Student: The target is a lipocalin-like domain-containing protein from Flavobacteriaceae: MKKILLTSVLLTLLYTSGFSQTLNTETLCKKWYLEKYEVMWVDYEPEEKEKNDYMLLKSDMTYMGLDEGIKTAGKWTFNTEKNYFTMFNDKGEAINFFIDKLSMNKMVLNIDIKEMDGVDIHYTTKE

The starting nanobody, numbered sequentially along its chain, is: QVQLVESGGGLVQAGGSLKVSCAASGRTSGIRSLAWFRQAPGKEREFVSGISRSGITLYADSVKGRFTISRDNTKNTVSLQMDSLKPEDTAVYYCAAKPRRTEYTLDPGSDVYWGQGTQVTVSS

Structure prediction before any mutation:
């Protein structure tokens, strides 16, 4: 179930939106810890290998993280008009994360691909 | 906006079967997940079953193996086939719709739509 989130390099099309947005990189530039997965209104805790997973988005447009305990790093970009950010691995492969909710301490993301249909990924700034 | 209308509820004897259906209308192209919830007298509304746009299903433990959810994206309907019914299944059954989260909104929770409910009564 959750391995899909960790091993996929997600190719995503530009998300088109009729909604203008004021989110900015300062709001995103934090260390975000994986909190839970939500599958169709039902919450699931991260697996043991994912319990310390995080992403740190930095203002210099680089990121660091853990993915099933494995260190990751690369560059990221933010589309302010369509409210998604893209993380690039060292092979240049891109994963787009669409922002469903963002507050000072919570972030909810989804990835619009068939295998992740119905799954929302919750992050928090609190360990 | 999305409107949801349930149908198919009624009275059935324990051990029997019943199918409830929900028709969605309005801005249905963005519906990501559809679900059935139920609320028995004096209890909180509880999740029964859900189905994603691509057909991934989820069932509450109390109904697993007895209930089957299905979805017709062409007709924008979701159905719940309920077999081996028990008196404990007596409740108002509600249809719920969650739109695709890739359509960003600033009002969290406003994107969950509910139907009016349909009564299912299982006599002992």
């Amino acid at each position: 179930m959750k391995k899909i989130l960790l091993t996929s390099v997600l190719l995503t099309l530009l998300y088109t939106s009729g909604f203008s947005q004021t989110l900015n990189t300062e709001t995103l530039c934090k260390k975000w810890y994986l909190e839970k997965y939500e599958v169709m209104w039902v919450d699931y805790e991260p697996e043991e290998k994912e319990k310390n997973d995080y992403m740190l988005l930095k203002s210099d447009m680089t990121y660091m993280g853990l993915d099933e305990g494995i260190k990751t790093a690369g560059k990221w970009t933010f589309n302010t008009e369509k409210n998604y950010f893209t993380m690039f691995n060292d092979k240049g492969e891109a994963i787009n994360f669409f922002i469903d909710k963002l507050s000072m301490n919570k972030m909810v993301l989804n990835i619009d691909i068939k295998e992740m249909d119905g799954v929302d990924i919750h992050y928090t700034t609190k360990e | 906006q999305v409107q949801l209308v349930e149908s198919g509820g009624g009275l059935v004897q324990a051990g029997g079967s019943l199918k409830v259906s929900c028709a969605a209308s309005g801005r249905t192209s963005g519906i990501r997940s559809l679900a059935w919830f139920r609320q028995a007298p004096g209890k909180e509304r509880e999740f029964v079953s859900g189905i994603s746009r691509s057909g991934i299903t989820l069932y509450a433990d109390s109904v697993k193996g007895r209930f089957t959810i299905s979805r017709d994206n062409t007709k924008n309907t979701v159905s719940l086939q309920m077999d081996s019914l028990k008196p404990e299944d007596t409740a108002v059954y509600y249809c719920a719709a969650k739109p695709r989260r890739t359509e960003y909104t600033l009002d969290p929770g406003s994107d969950v739509y509910w139907g009016q409910g349909t009564q299912v009564t299982v006599s002992s």

Tutor: Every structure and every change in binding here is computed, not measured.

Student: What does the first step, I56L in CDR2, do?

Tutor: Predicted binding is essentially unchanged, so the starting design remains the incumbent. Isoleucine and leucine both only graze the target's Met40 and Asp117, which may leave their difference in shape little to act on.

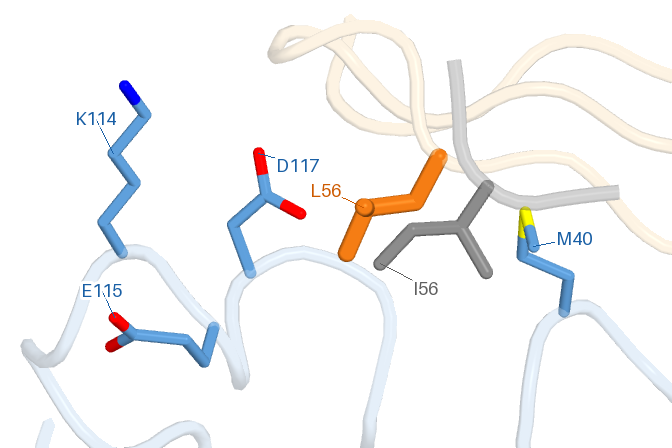
I56L beside target Met40, Lys114, Glu115 and Asp117, with the old side chain gray, the new one orange and the target's residues blue. In every panel, a dashed line is a polar contact in that particular model; the text counts only contacts that most of the models share.

Student: And Y104I, in CDR3?

Tutor: It ranks about level and is not kept. Tyrosine lies against target Leu23, Asn83 and Asp100, and isoleucine against Asn83 and Leu102. One set of contacts seems to compensate for the other.

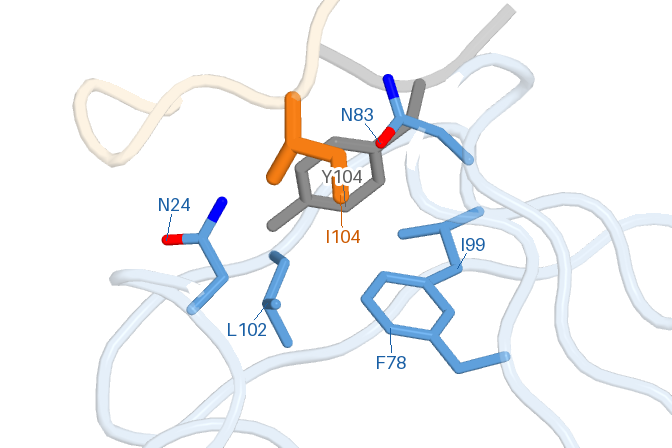
Y104I near target Asn83, Ile99 and Leu102, with the old binder laid onto the new pose.

Student: How about G50L+T102Y?

Tutor: The pair is predicted to bind far worse. In the incumbent, CDR2's Gly50 skims target Met40, and CDR3's Thr102 rests on target Tyr15 and Phe98. Both replacements add bulk, but the variant has no reliable placement, and this step cannot separate their effects.

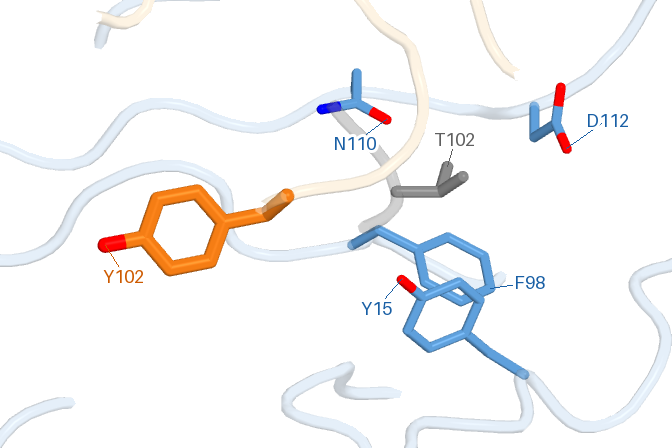
T102Y laid onto the earlier pose, near target Tyr15 and Phe98.

Student: What about I51V, in CDR2?

Tutor: It makes no real difference in silico and is set aside. Either side chain only brushes target Met40, so losing a methyl group changes little at the interface.

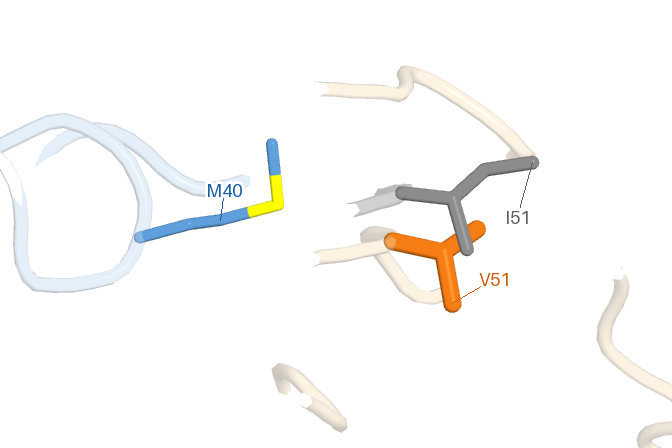
I51V beside target Met40.

Student: Next is L58F+Y104W.

Tutor: That ranks far lower. The binder's Leu58, in CDR2, sits against target Val39 and Val42, while its Tyr104 meets Leu23, Asn83 and Asp100. The larger rings may not fit, but the complex is too uncertain to show whether either is responsible.

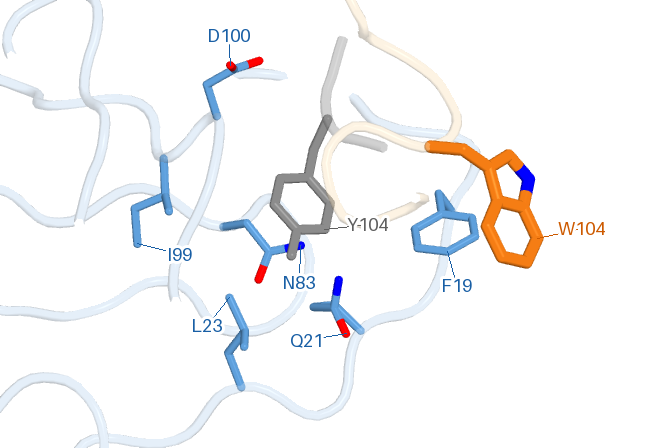
Y104W laid onto the earlier pose, near target Leu23, Asn83 and Asp100.

Student: What happens with D111N, in CDR3?

Tutor: It is predicted to strengthen binding and becomes the incumbent. The binder's aspartate has no consistent partner, whereas asparagine hydrogen-bonds to target Asp100. Plausibly, this removes a negative charge near an acidic residue while supplying a donor. The binder's Arg32 and Arg100 also gain packing against target Asn110 and Phe98, respectively.

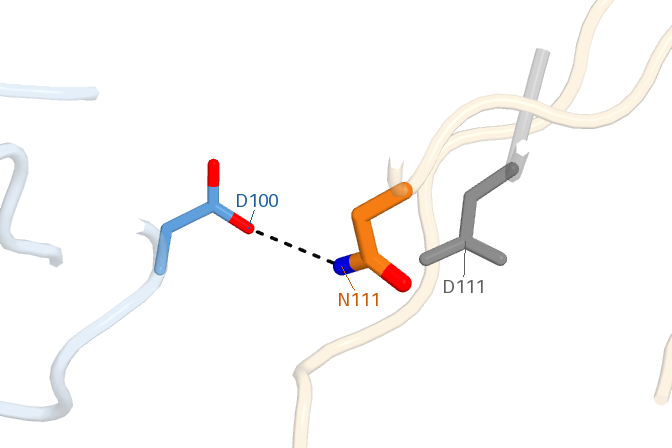
D111N beside target Asp100.

Student: And G50L by itself?

Tutor: Predicted binding is far weaker, with no dependable pose. Glycine lies close to target Met40, and I infer that there is no room for leucine. This mutation could account for the result of G50L+T102Y, which leaves T102Y unjudged.

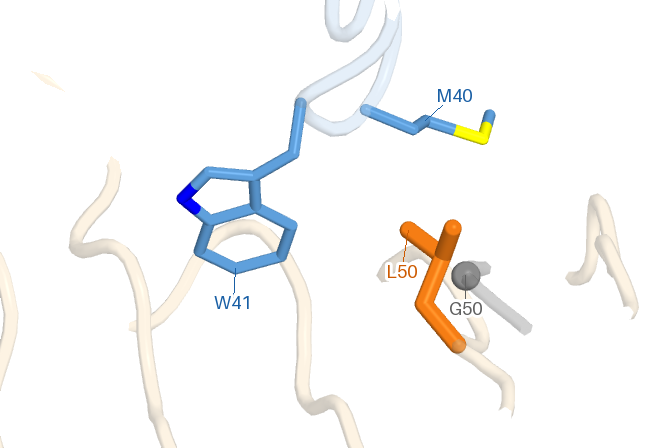
G50L near target Met40 and Trp41.

Student: How does R100S fare, in CDR3?

Tutor: It underperforms in silico. The binder's arginine lies against target Phe98, hydrogen-bonds to Asn110 and forms a salt bridge with Asp112. Serine, short and uncharged, sustains none of these. The binder's Arg101 picks up Phe98 but loses its hydrogen bond to the backbone of target Asp100.

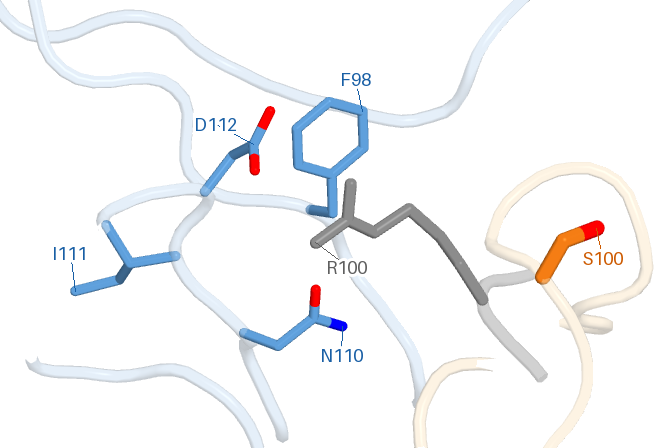
R100S near target Phe98, Asn110 and Asp112.

Student: What about its neighbor, with R101W?

Tutor: That is predicted to weaken binding. Arginine donates a hydrogen bond to the backbone of target Asp100, while tryptophan leans on target Lys82 instead. The new packing apparently does not repay the lost bond and positive charge.

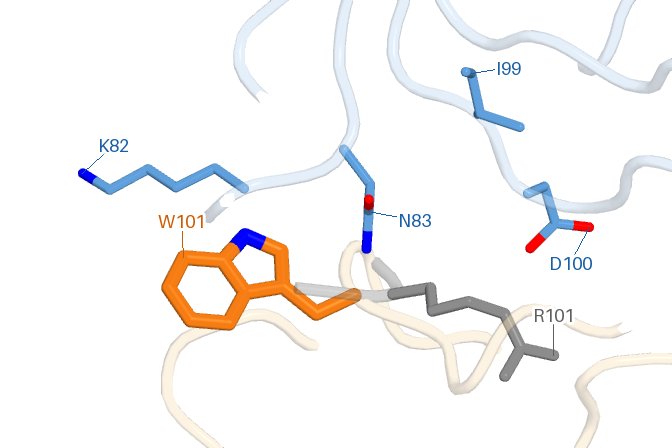
R101W near target Lys82, Asn83 and Asp100.

Student: What does I51V do now that the binder carries Asn111?

Tutor: This time it ranks higher, and it joins the incumbent. Valine still makes only glancing contact with target Met40, though the binder's Tyr104 gains packing against target Phe78. The local contacts do not explain the gain, and the same mutation is neutral in the starting design, so I would not generalize.

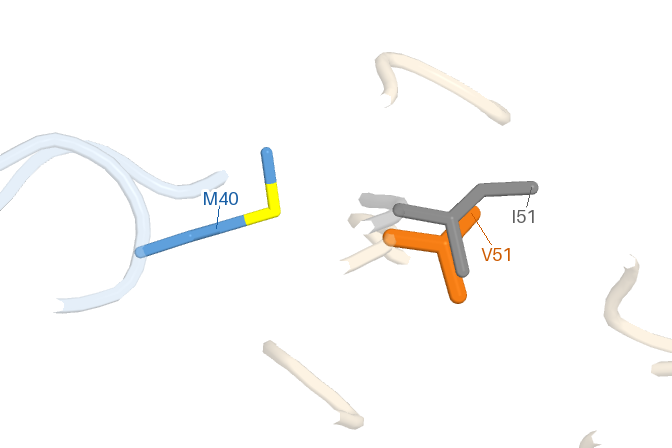
I51V next to target Met40.

Student: Then comes S33I+I56K.

Tutor: The pair outperforms the incumbent in silico, and both mutations are carried forward. In CDR1, Ser33 touches only target Trp41, whereas isoleucine covers Met40, Trp41 and Gly118. Lys56 replaces marginal contacts with hydrogen bonds to the backbone of target Glu115 and Asp117. Elsewhere, the binder's Lys98 switches its salt bridge from target Glu38 to Asp100.

Student: Which mutation matters more?

Tutor: Neither is tested alone, so I cannot say. Both make chemical sense: a hydrophobic side chain on a greasy patch, and a positive donor beside an acidic loop.

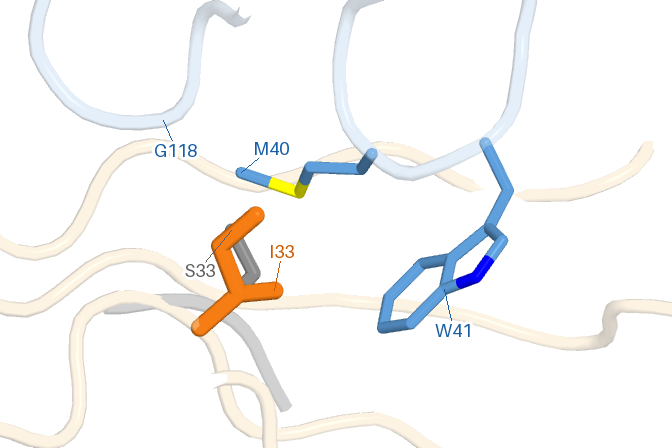
S33I near target Met40, Trp41 and Gly118.

Student: And G50D+K56L?

Tutor: It ranks far lower. Unlike glycine, the binder's Asp50 hydrogen-bonds to target Trp41, but Leu56 cannot make lysine's bonds to the target backbone. The binder also loses packing between Ser52 and target Asp117, and between Leu58 and target Val42. Crowding a charge into position 50 and removing the lysine could both contribute.

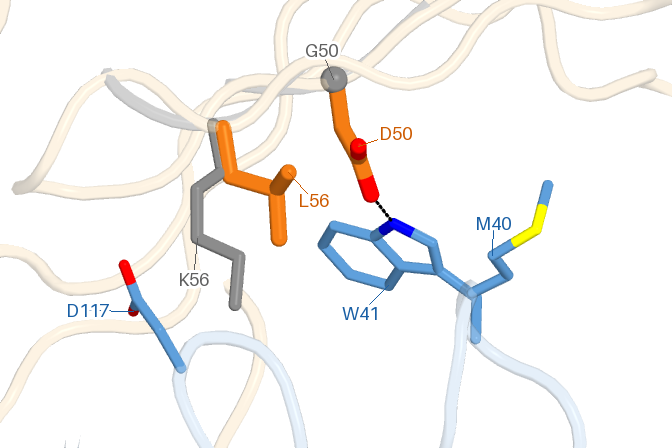
G50D+K56L near target Met40, Trp41 and Asp117, with the old binder laid onto the new pose.

Student: What about G50R?

Tutor: It is predicted to bind far worse, and no trustworthy complex emerges. With leucine and arginine each so costly where glycine skirts target Met40, size looks a likelier cause than charge.

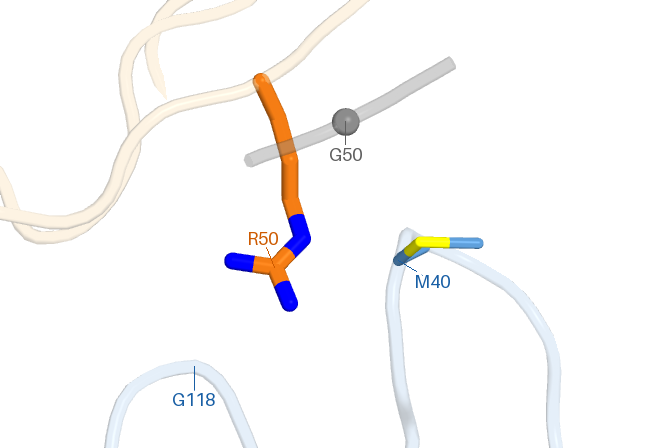
G50R near target Met40 and Gly118.

Student: How does P108F do, in CDR3?

Tutor: Predicted binding is weaker. Proline rests on target Lys101, while phenylalanine hardly reaches Leu102. The binder's Asp107 loses its backbone pairing with target Leu102, and Tyr104 loses its hydrogen bond to the backbone of target Asn24 and its packing on Ile99. Proline's rigid ring may hold this loop in shape.

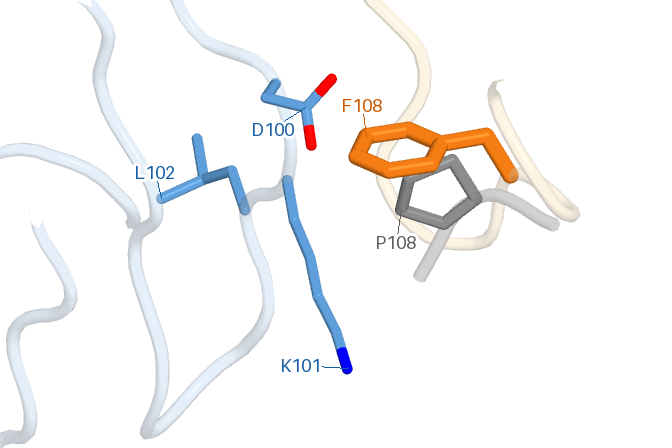
P108F near target Asp100, Lys101 and Leu102.

Student: Next, A35H+R101Y.

Tutor: Together they are predicted to weaken binding greatly. In the incumbent, CDR1's Ala35 nestles against target Trp41, and the binder's Arg101 hydrogen-bonds to target Asn83 and Asp100. The variant cannot be placed with confidence. Histidine may crowd Trp41, and tyrosine may share tryptophan's drawback at position 101, but their shares are unknown.

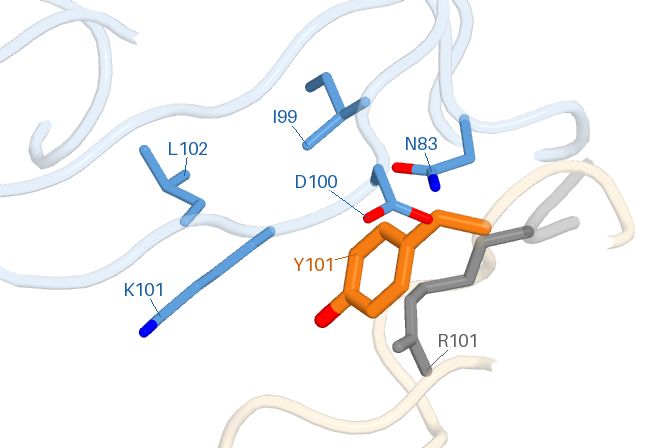
R101Y laid onto the earlier pose, near target Asn83 and Asp100.

Student: And R32T+Y104Q?

Tutor: This underperforms by a wide margin in silico. CDR1's Arg32 forms a salt bridge with target Asp120, bonds to the Val119 backbone and lies against Asn110, while threonine keeps only faint contacts. The binder's Tyr104 covers target Asn24, Phe78, Ile99 and Leu102, a patch glutamine scarcely engages. The bond from binder Asn111 to target Asp100 also goes. Either mutation could be costly.

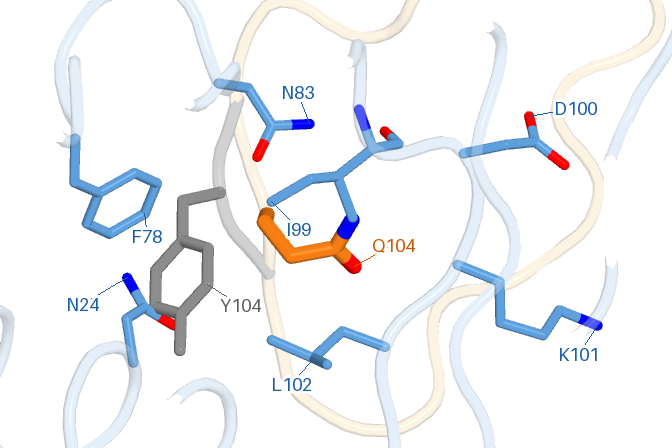
Y104Q near target Asn24, Phe78, Ile99 and Leu102.

Student: What about G50M+L106H?

Tutor: It ranks far lower and yields no credible pose. Methionine adds bulk where Gly50 adjoins target Met40, and histidine puts a polar ring where CDR3's Leu106 meets target Leu102. Given the other results at position 50, methionine might suffice, so L106H cannot be judged separately.

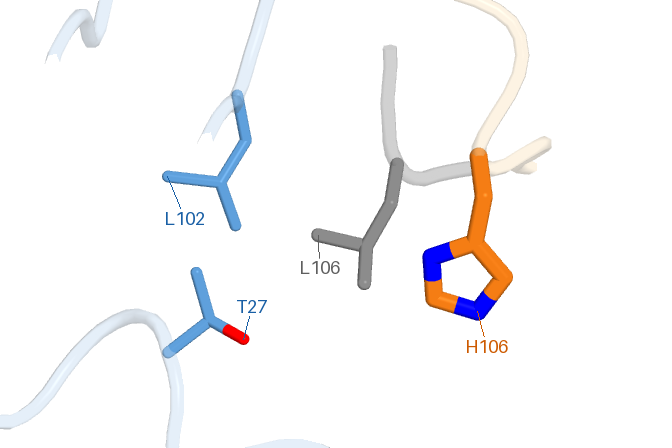
L106H laid onto the earlier pose, near target Thr27 and Leu102.

Student: And V112L, in CDR3?

Tutor: Predicted binding is much weaker. Both valine and leucine sit against target Trp41, and only a few hydrogen bonds shift elsewhere, so the contacts do not explain so large a drop. The longer side chain may fit less well around the indole ring.

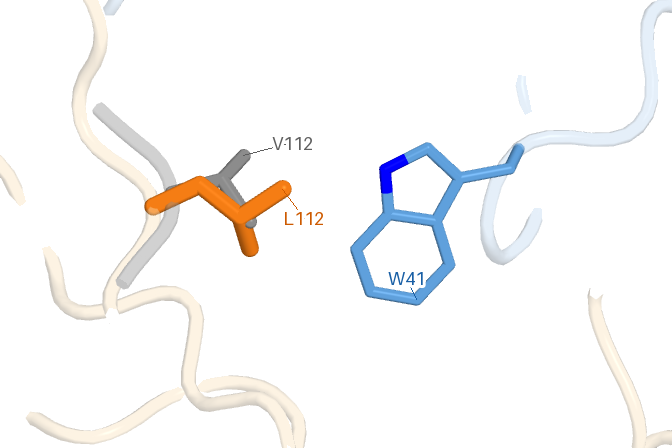
V112L beside target Trp41.

Student: Which design is best overall?

Tutor: The one carrying S33I+I51V+I56K+D111N. It ranks far higher than the start, and its predicted interface is confident. Its sequence is: QVQLVESGGGLVQAGGSLKVSCAASGRTSGIRILAWFRQAPGKEREFVSGVSRSGKTLYADSVKGRFTISRDNTKNTVSLQMDSLKPEDTAVYYCAAKPRRTEYTLDPGSNVYWGQGTQVTVSS

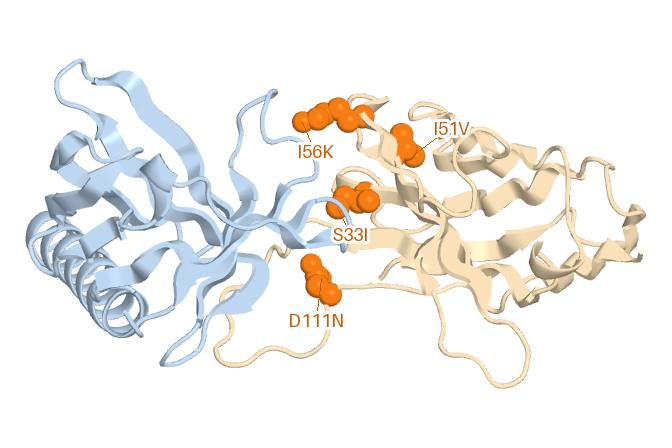
The whole final complex, with the target pale blue, the binder pale orange and side chains that differ from the start as orange spheres.

Student: So what does this target want from a binder?

Tutor: The predictions favor a snug hydrophobic cradle for the target's Met40 and Trp41. The binder builds it from Ile33, Ala35, Leu58, Val112 and the framework's Phe37 and Phe47, with glycine leaving space at position 50.

They also favor positive charges and hydrogen-bond donors facing the acidic residues. The binder's Arg32 and Lys98 pair with target Asp120, and its Ser52, Ser54 and Lys56 engage the loop around target Asp117. Its Lys98, Arg101 and Asn111 converge on target Asp100, while its Arg100 lies against target Phe98.

Along CDR3, the binder's Tyr104 and Leu106 cover the hydrophobic surface around target Leu102, and Pro108 appears to support the backbone pairing there. Isoleucine is tolerated at position 104 in the starting design, so a ring may not be essential.

The predictions argue against added bulk at binder positions 50 and 112, shortening Arg100, aromatic replacements for Arg101 or Pro108, and restoring the negative charge at position 111.